Student: The target is a thiamine-binding protein domain-containing protein, or possibly one domain of it, and the binder is a 94-residue minibinder.

Target sequence: MANALVSIQILPRTPEGESVIPYVDRAIDIIKASGVPYRVAPLETTMEGELGALLAVVQQMNEAMTELGCPSVISQIKIYYNPGEGASMDRLLEKYPDGR

Starting binder: GGPLYIDVTMYNFSPETAEEFVLVIAAVDAVFGGEDESYADNLKKLAKSARVRGNRVVIEFKNGIYVVVYKDSPEEAERAKEKFERKVEERKSQ

Co-folded model of the target and the binder:
Amino acid sequence: MANALVSIQILPRTPEGESVIPYVDRAIDIIKASGVPYRVAPLETTMEGELGALLAVVQQMNEAMTELGCPSVISQIKIYYNPGEGASMDRLLEKYPDGR
Amino acid sequence: GGPLYIDVTMYNFSPETAEEFVLVIAAVDAVFGGEDESYADNLKKLAKSARVRGNRVVIEFKNGIYVVVYKDSPEEAERAKEKFERKVEERKSQ
């Protein structure tokens, strides 16, 4: 069923210039609530699933930043789409079982 | 074709940009990776420019979305850019 991996680094400008961390945490909570498999890394979070569903999560993450009052948001997104063979983080990482 | 690998930068997000983001990705997929033309009709409204840098097709869209599509070679990137430009032009004539 999974045909895509989507990673996102969300880079909001905060309303008062405060730390981005609570805003990024809220964005990650949206990923958690979506139920898709995901992996948080130091620079980005990667999601696994159907491409359209993953892009909807990206949209929700960005909308949440606007709702929290962020005057601007940059999103850096990487997409791997393979409808023929599918996409799996576990398969791609099997040679590196501890992330190394 | 094989798998599709894309980098996207989205500036100045808004509700309108969010809807256009999904349509842009669907259109890029239809032109560069897929057989299905169902979402390609929005390219002429949103596409601004396309150029080749090495193995990459770099596409700027009018709504602040910037897409990089990776190909296996500069020759394949040039062919993909030409395909994209033809699709944009065909829709202008319809």

Where do they meet?

Tutor: The site is a target strand, Val73 to Tyr81, and the neighbouring helical surface, Leu51 to Thr66. The binder's first strand pairs with that strand through backbone hydrogen bonds, while its first helix lies against target residues such as Leu55, Ile77 and Ile79. Every structure and outcome here is computed rather than measured.

Student: The starting binder is our template, meaning the best design so far. Does valine 8 to leucine improve predicted binding?

Tutor: No, it makes predicted binding worse. Val8, in the binder's first strand, pairs backbones with target Ile77 and packs against it. With leucine there is no reliable model of the complex, so crowding is only a possible explanation.

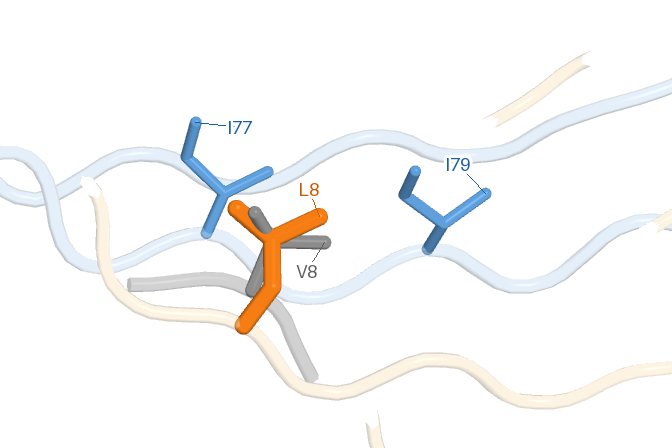
Valine 8 to leucine near target Ile77 and Ile79, with the old side chain gray, the new one orange and target residues blue. In every panel, a dashed line is a polar contact in that particular model; the description keeps to bonds found in a majority of the models.

Student: Is aspartate 29 to methionine better, worse or the same as the template?

Tutor: Better, in the prediction, and it becomes the template. On the binder's first helix, Asp29 touches target Tyr81, whereas Met29 also reaches target Leu51. A flexible nonpolar chain probably suits that patch better than a charge, despite a lost hydrogen bond between binder Thr9 and target Gln76.

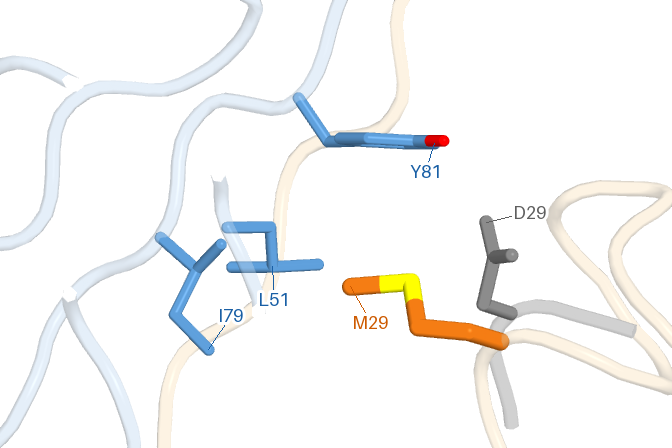
Aspartate 29 to methionine near target Leu51, Ile79 and Tyr81.

Student: What happens to modelled affinity with phenylalanine 21 to glutamate?

Tutor: Modelled affinity falls. Phe21 reaches from the binder's helix to target Leu55, Val58 and Ile77, but glutamate makes no lasting contact. Other binder residues gain some packing, apparently too little to replace a ring on this hydrophobic surface.

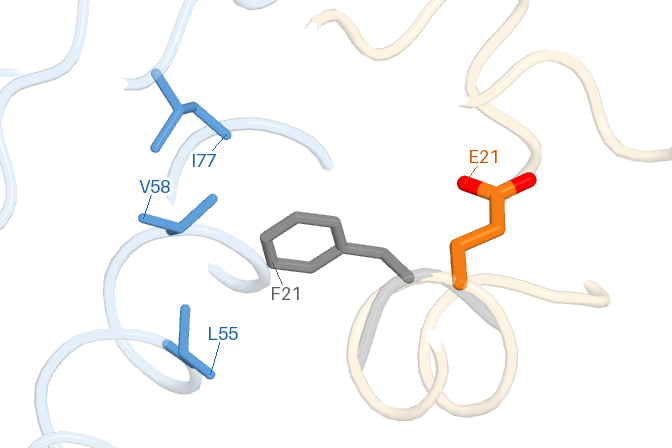
Phenylalanine 21 to glutamate near target Leu55, Val58 and Ile77.

Student: Does tyrosine 11 to methionine enhance predicted affinity?

Tutor: No, predicted affinity is comparable, so the template stays. Either side chain on the binder's strand rests against target Ile74, suggesting that the ring is dispensable. Binder Thr9 regains its hydrogen bond to target Gln76 without evident benefit.

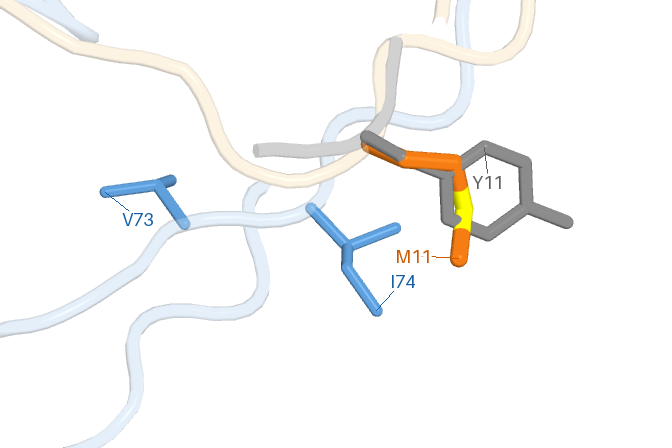
Tyrosine 11 to methionine near target Val73 and Ile74.

Student: How does valine 8 to threonine affect recognition of the target?

Tutor: Predicted recognition suffers greatly. Threonine keeps the backbone pairing and packing with target Ile77, but binder Met10, Pro15 and Phe21 lose packing against target Ser75, Thr66 and Val58, respectively. Since threonine is nearly valine's shape, the likely cost is placing a hydroxyl in nonpolar surroundings.

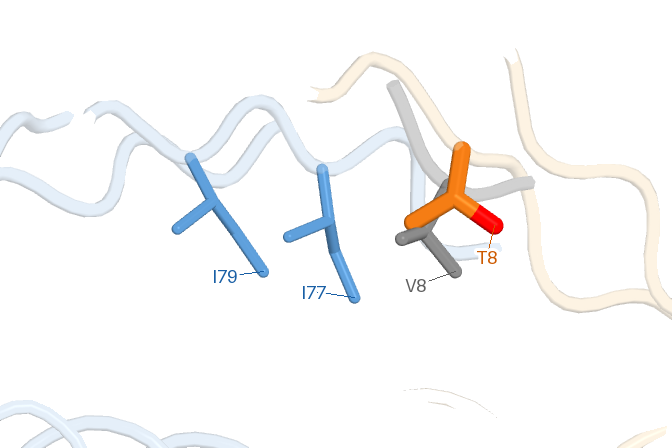
Valine 8 to threonine near target Ile77 and Ile79.

Student: Does methionine 29 to tyrosine improve computed binding?

Tutor: No, computed binding is far worse. Tyrosine still touches target Tyr81 but gives up target Leu51. The rigid ring probably cannot follow methionine's path between the two.

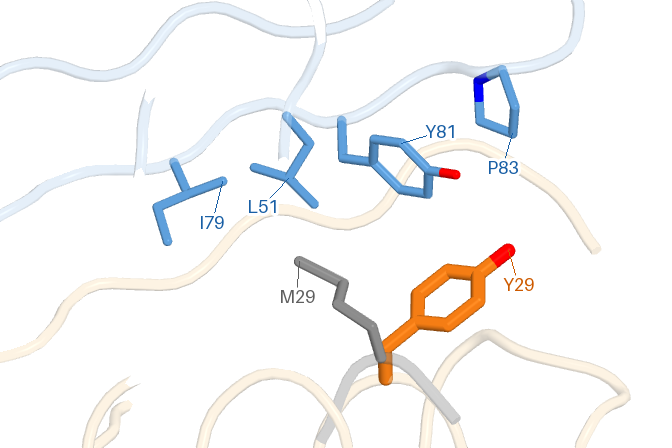
Methionine 29 to tyrosine near target Leu51, Ile79, Tyr81 and Pro83.

Student: Is leucine 4 to tyrosine better, worse or the same?

Tutor: It is predicted to be far worse. Both residues, at the start of the binder's strand, pair with target Tyr81 and lie against it. Binder Glu35 loses its hydrogen bond to that tyrosine, while binder Thr9 gains one to target Gln76. A bulky ring may disturb this corner, though the contacts hardly explain so large a drop.

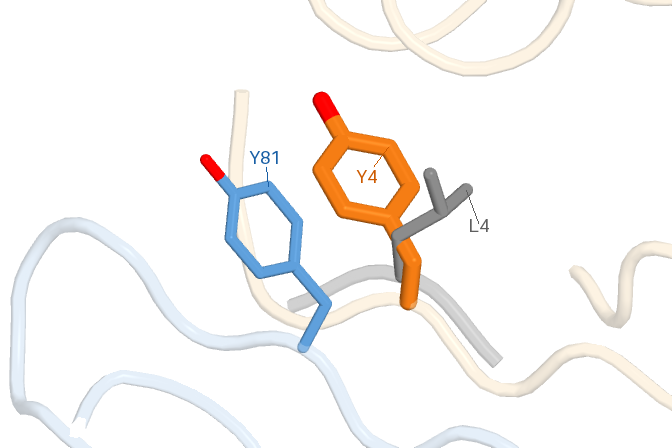
Leucine 4 to tyrosine near target Tyr81.

Student: What happens to expected affinity with alanine 18 to tyrosine?

Tutor: Expected affinity falls. Ala18, on the binder's helix, only grazes target Gln59 and Glu63. Tyrosine packs against both and against target Asn62, and forms hydrogen bonds to target Thr66 and the nearby backbone. Yet binder Met29 shifts from target Tyr81 to Ile79, so accommodating the ring may compromise the fit elsewhere.

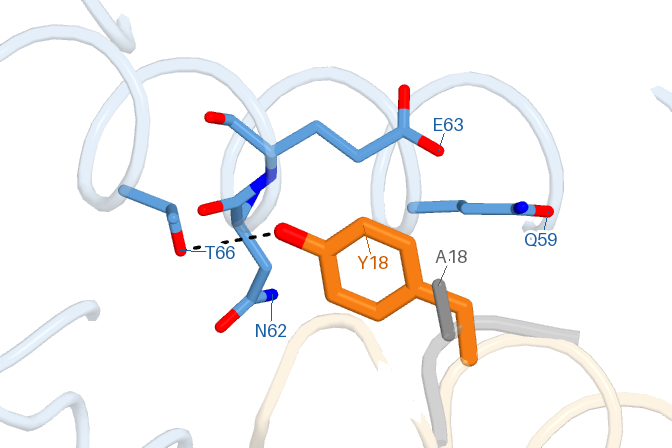
Alanine 18 to tyrosine near target Gln59, Asn62, Glu63 and Thr66.

Student: Does proline 3 to alanine enhance modelled affinity?

Tutor: No, modelled affinity is comparable, and proline stays. Either residue in this binder loop touches target Tyr80 and Asn82, so proline's rigidity seems unnecessary.

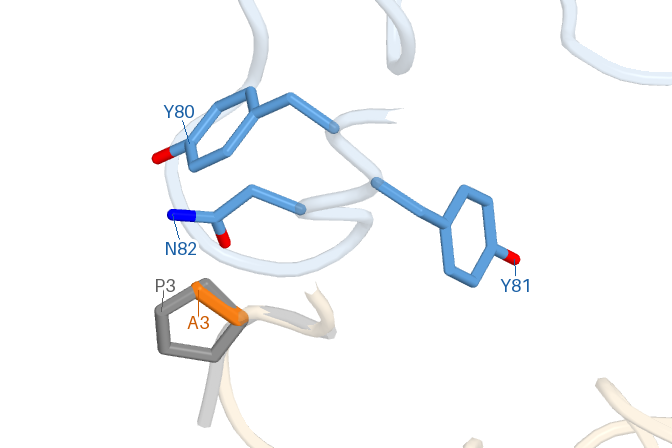
Proline 3 to alanine near target Tyr80, Tyr81 and Asn82.

Student: What does valine 8 to tyrosine do to recognition?

Tutor: Predicted recognition suffers severely. Valine sits against target Ile77, whereas the tyrosine variant cannot be placed on the target with confidence. A large ring plausibly obstructs the paired strands, but there are no dependable contacts to confirm it.

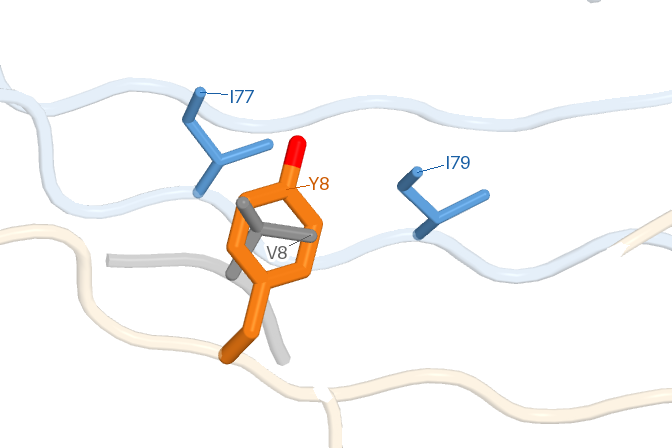
Valine 8 to tyrosine near target Ile77 and Ile79.

Student: Does isoleucine 6 to phenylalanine improve predicted binding?

Tutor: No, the prediction is roughly neutral, leaving the template unchanged. This binder strand position keeps its backbone bond to target Ile79, and the ring adds packing there. Binder Leu4 loses its packing against target Tyr81, which may cancel the gain.

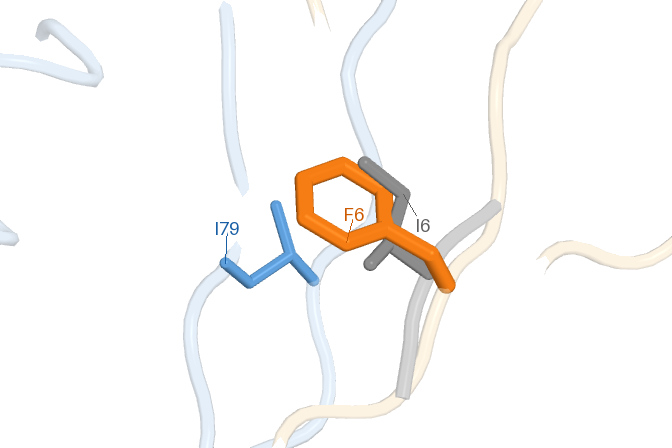
Isoleucine 6 to phenylalanine near target Ile79.

Student: Is valine 8 to phenylalanine better, worse or the same?

Tutor: Far worse, as modelled. The ring retains valine's contacts with target Ile77 and also reaches target Ile79, while binder Phe13 loses touch with target Glu63. Being hydrophobic seems insufficient here, and the added bulk probably strains the fit.

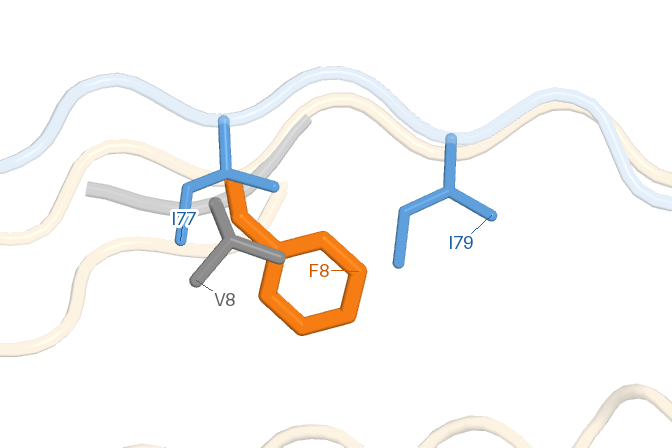
Valine 8 to phenylalanine near target Ile77 and Ile79.

Student: What happens to computed affinity with isoleucine 6 to valine?

Tutor: Computed affinity holds steady, and isoleucine stays. The backbone bond to target Ile79 persists. With smaller and larger nonpolar side chains both tolerated, this position appears to contribute mainly through its backbone.

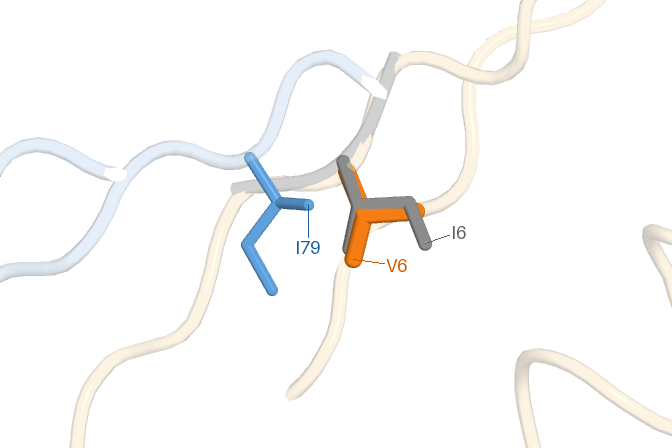
Isoleucine 6 to valine near target Ile79.

Student: Does phenylalanine 13 to asparagine enhance predicted affinity?

Tutor: Yes, predicted affinity is greatly enhanced, and the edit joins Met29 in the template. Phe13, in the loop after the binder's first strand, presses against target Asn62 and Glu63. Asparagine merely brushes target Thr66, while binder Val22 gains contact with target Leu55. Removing a bulky ring from a polar patch may let the binder's helix settle better.

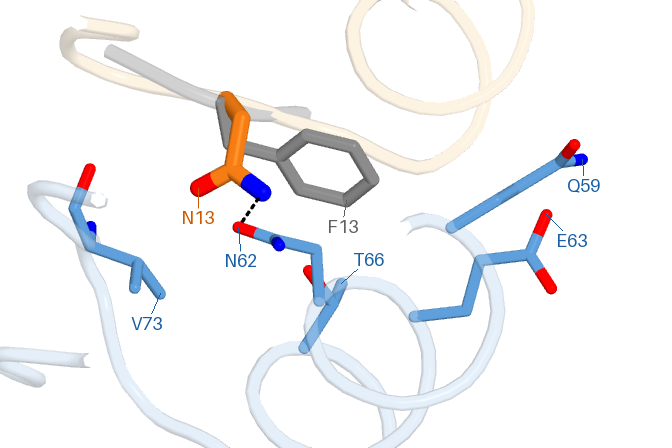
Phenylalanine 13 to asparagine near target Gln59, Asn62, Glu63, Thr66 and Val73.

Student: On this template, how does valine 8 to leucine affect recognition?

Tutor: Modelled recognition suffers greatly in this round. Leucine preserves the pairing and packing with target Ile77, but binder Val22 loses target Leu55. Taken together, the substitutions suggest that this spot needs something compact, nonpolar and branched close to the backbone, as valine is.

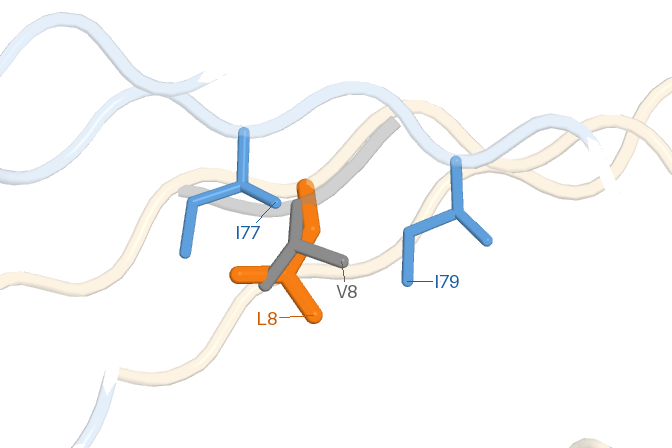
Valine 8 to leucine near target Ile77 and Ile79.

Student: Does leucine 4 to glutamate improve expected binding?

Tutor: No, expected binding is worse. Glutamate keeps the backbone bond and packing with target Tyr81, but binder Ile25 and Glu35 lose packing against target Ile79 and Tyr81, respectively. As tyrosine also does poorly, a medium-sized aliphatic chain seems preferable.

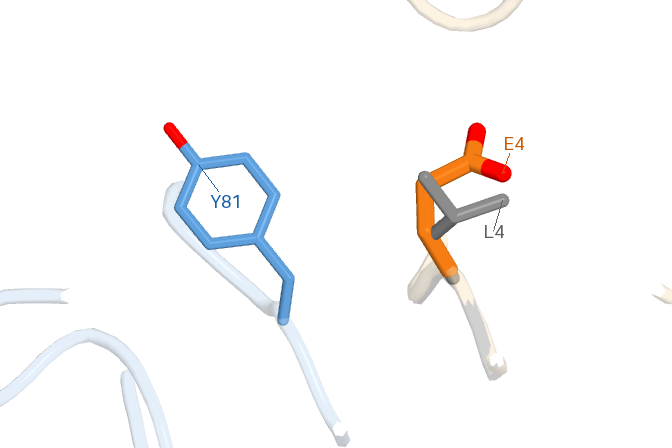
Leucine 4 to glutamate near target Tyr81.

Student: Is glutamate 35 to leucine better, worse or the same?

Tutor: Better, by prediction, so it enters the template. Glu35, in a binder loop, touches target Tyr81 and forms a hydrogen bond with it. Leucine has no consistent target contact, and binder Pro15 loses target Thr66. The contacts do not explain this gain.

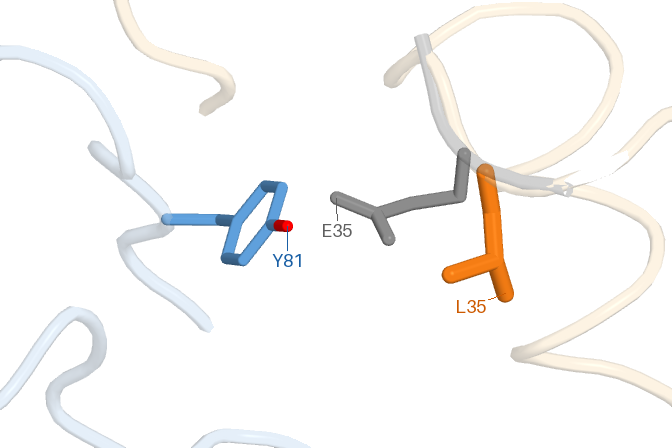
Glutamate 35 to leucine near target Tyr81.

Student: What happens to predicted affinity with alanine 18 to valine?

Tutor: Predicted affinity holds steady, so alanine stays. Valine turns light contacts with target Gln59, Asn62 and Glu63 into firmer packing, and its backbone forms a hydrogen bond to Gln59. Binder Ile25 loses target Ile79, however. As with tyrosine, added contact here may come at a price further along the helix.

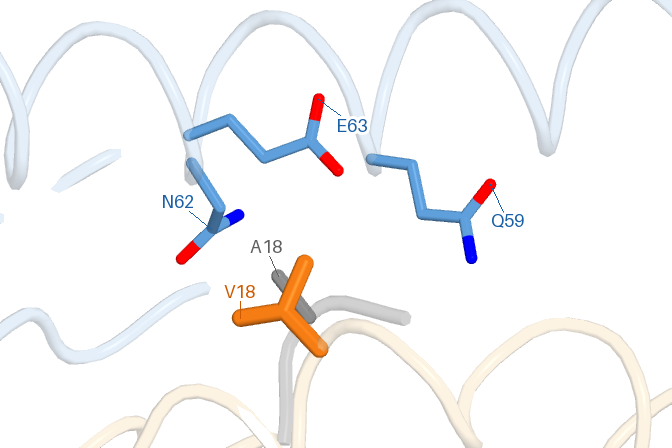
Alanine 18 to valine near target Gln59, Asn62 and Glu63.

Student: Which design ranks best overall?

Tutor: The one combining aspartate 29 to methionine, phenylalanine 13 to asparagine and glutamate 35 to leucine. It is predicted to bind far better than the start, with a confidently modelled interface.

Its sequence: GGPLYIDVTMYNNSPETAEEFVLVIAAVMAVFGGLDESYADNLKKLAKSARVRGNRVVIEFKNGIYVVVYKDSPEEAERAKEKFERKVEERKSQ

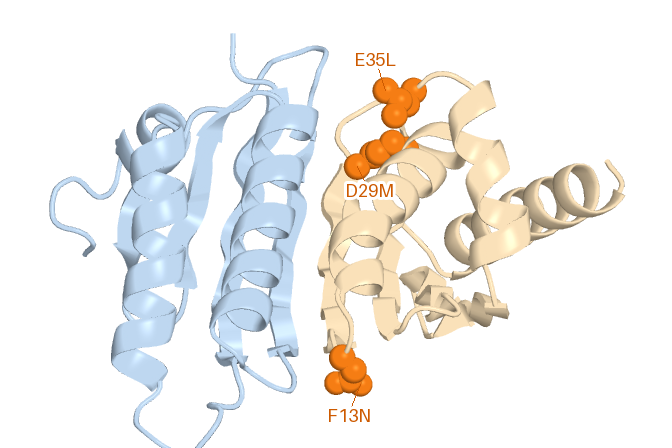
The whole final complex, with the target pale blue, the binder pale orange and side chains that differ from the start as orange spheres.

Student: What does this target want from a binder?

Tutor: The predictions favor a paired strand backed by a hydrophobic helix face. Binder Leu4, Ile6, Val8, Met10 and Asn12 pair backbones with target Tyr81, Ile79, Ile77, Ser75 and Val73, and binder Asp7 forms a salt bridge with target Lys78. On the binder's strand, compact valine is strongly preferred at position 8 and leucine does best at 4, while 6 and 11 tolerate the nonpolar alternatives tried.

On the binder's helix, Phe21, Val22 and Ile25 cover the patch around target Leu55, and flexible, nonpolar Met29 spans target Leu51 and Tyr81. Facing the polar stretch around target Asn62 and Glu63, the predictions favor a modest polar residue at binder position 13 and a small one at 18. They also prefer leucine to glutamate at 35, for unclear reasons.

In the binder, they disfavor extra bulk or polarity at 8, negative charge at 4, 21 and 29, and aromatic rings at 4, 13, 18 and 29, even where a ring adds contacts.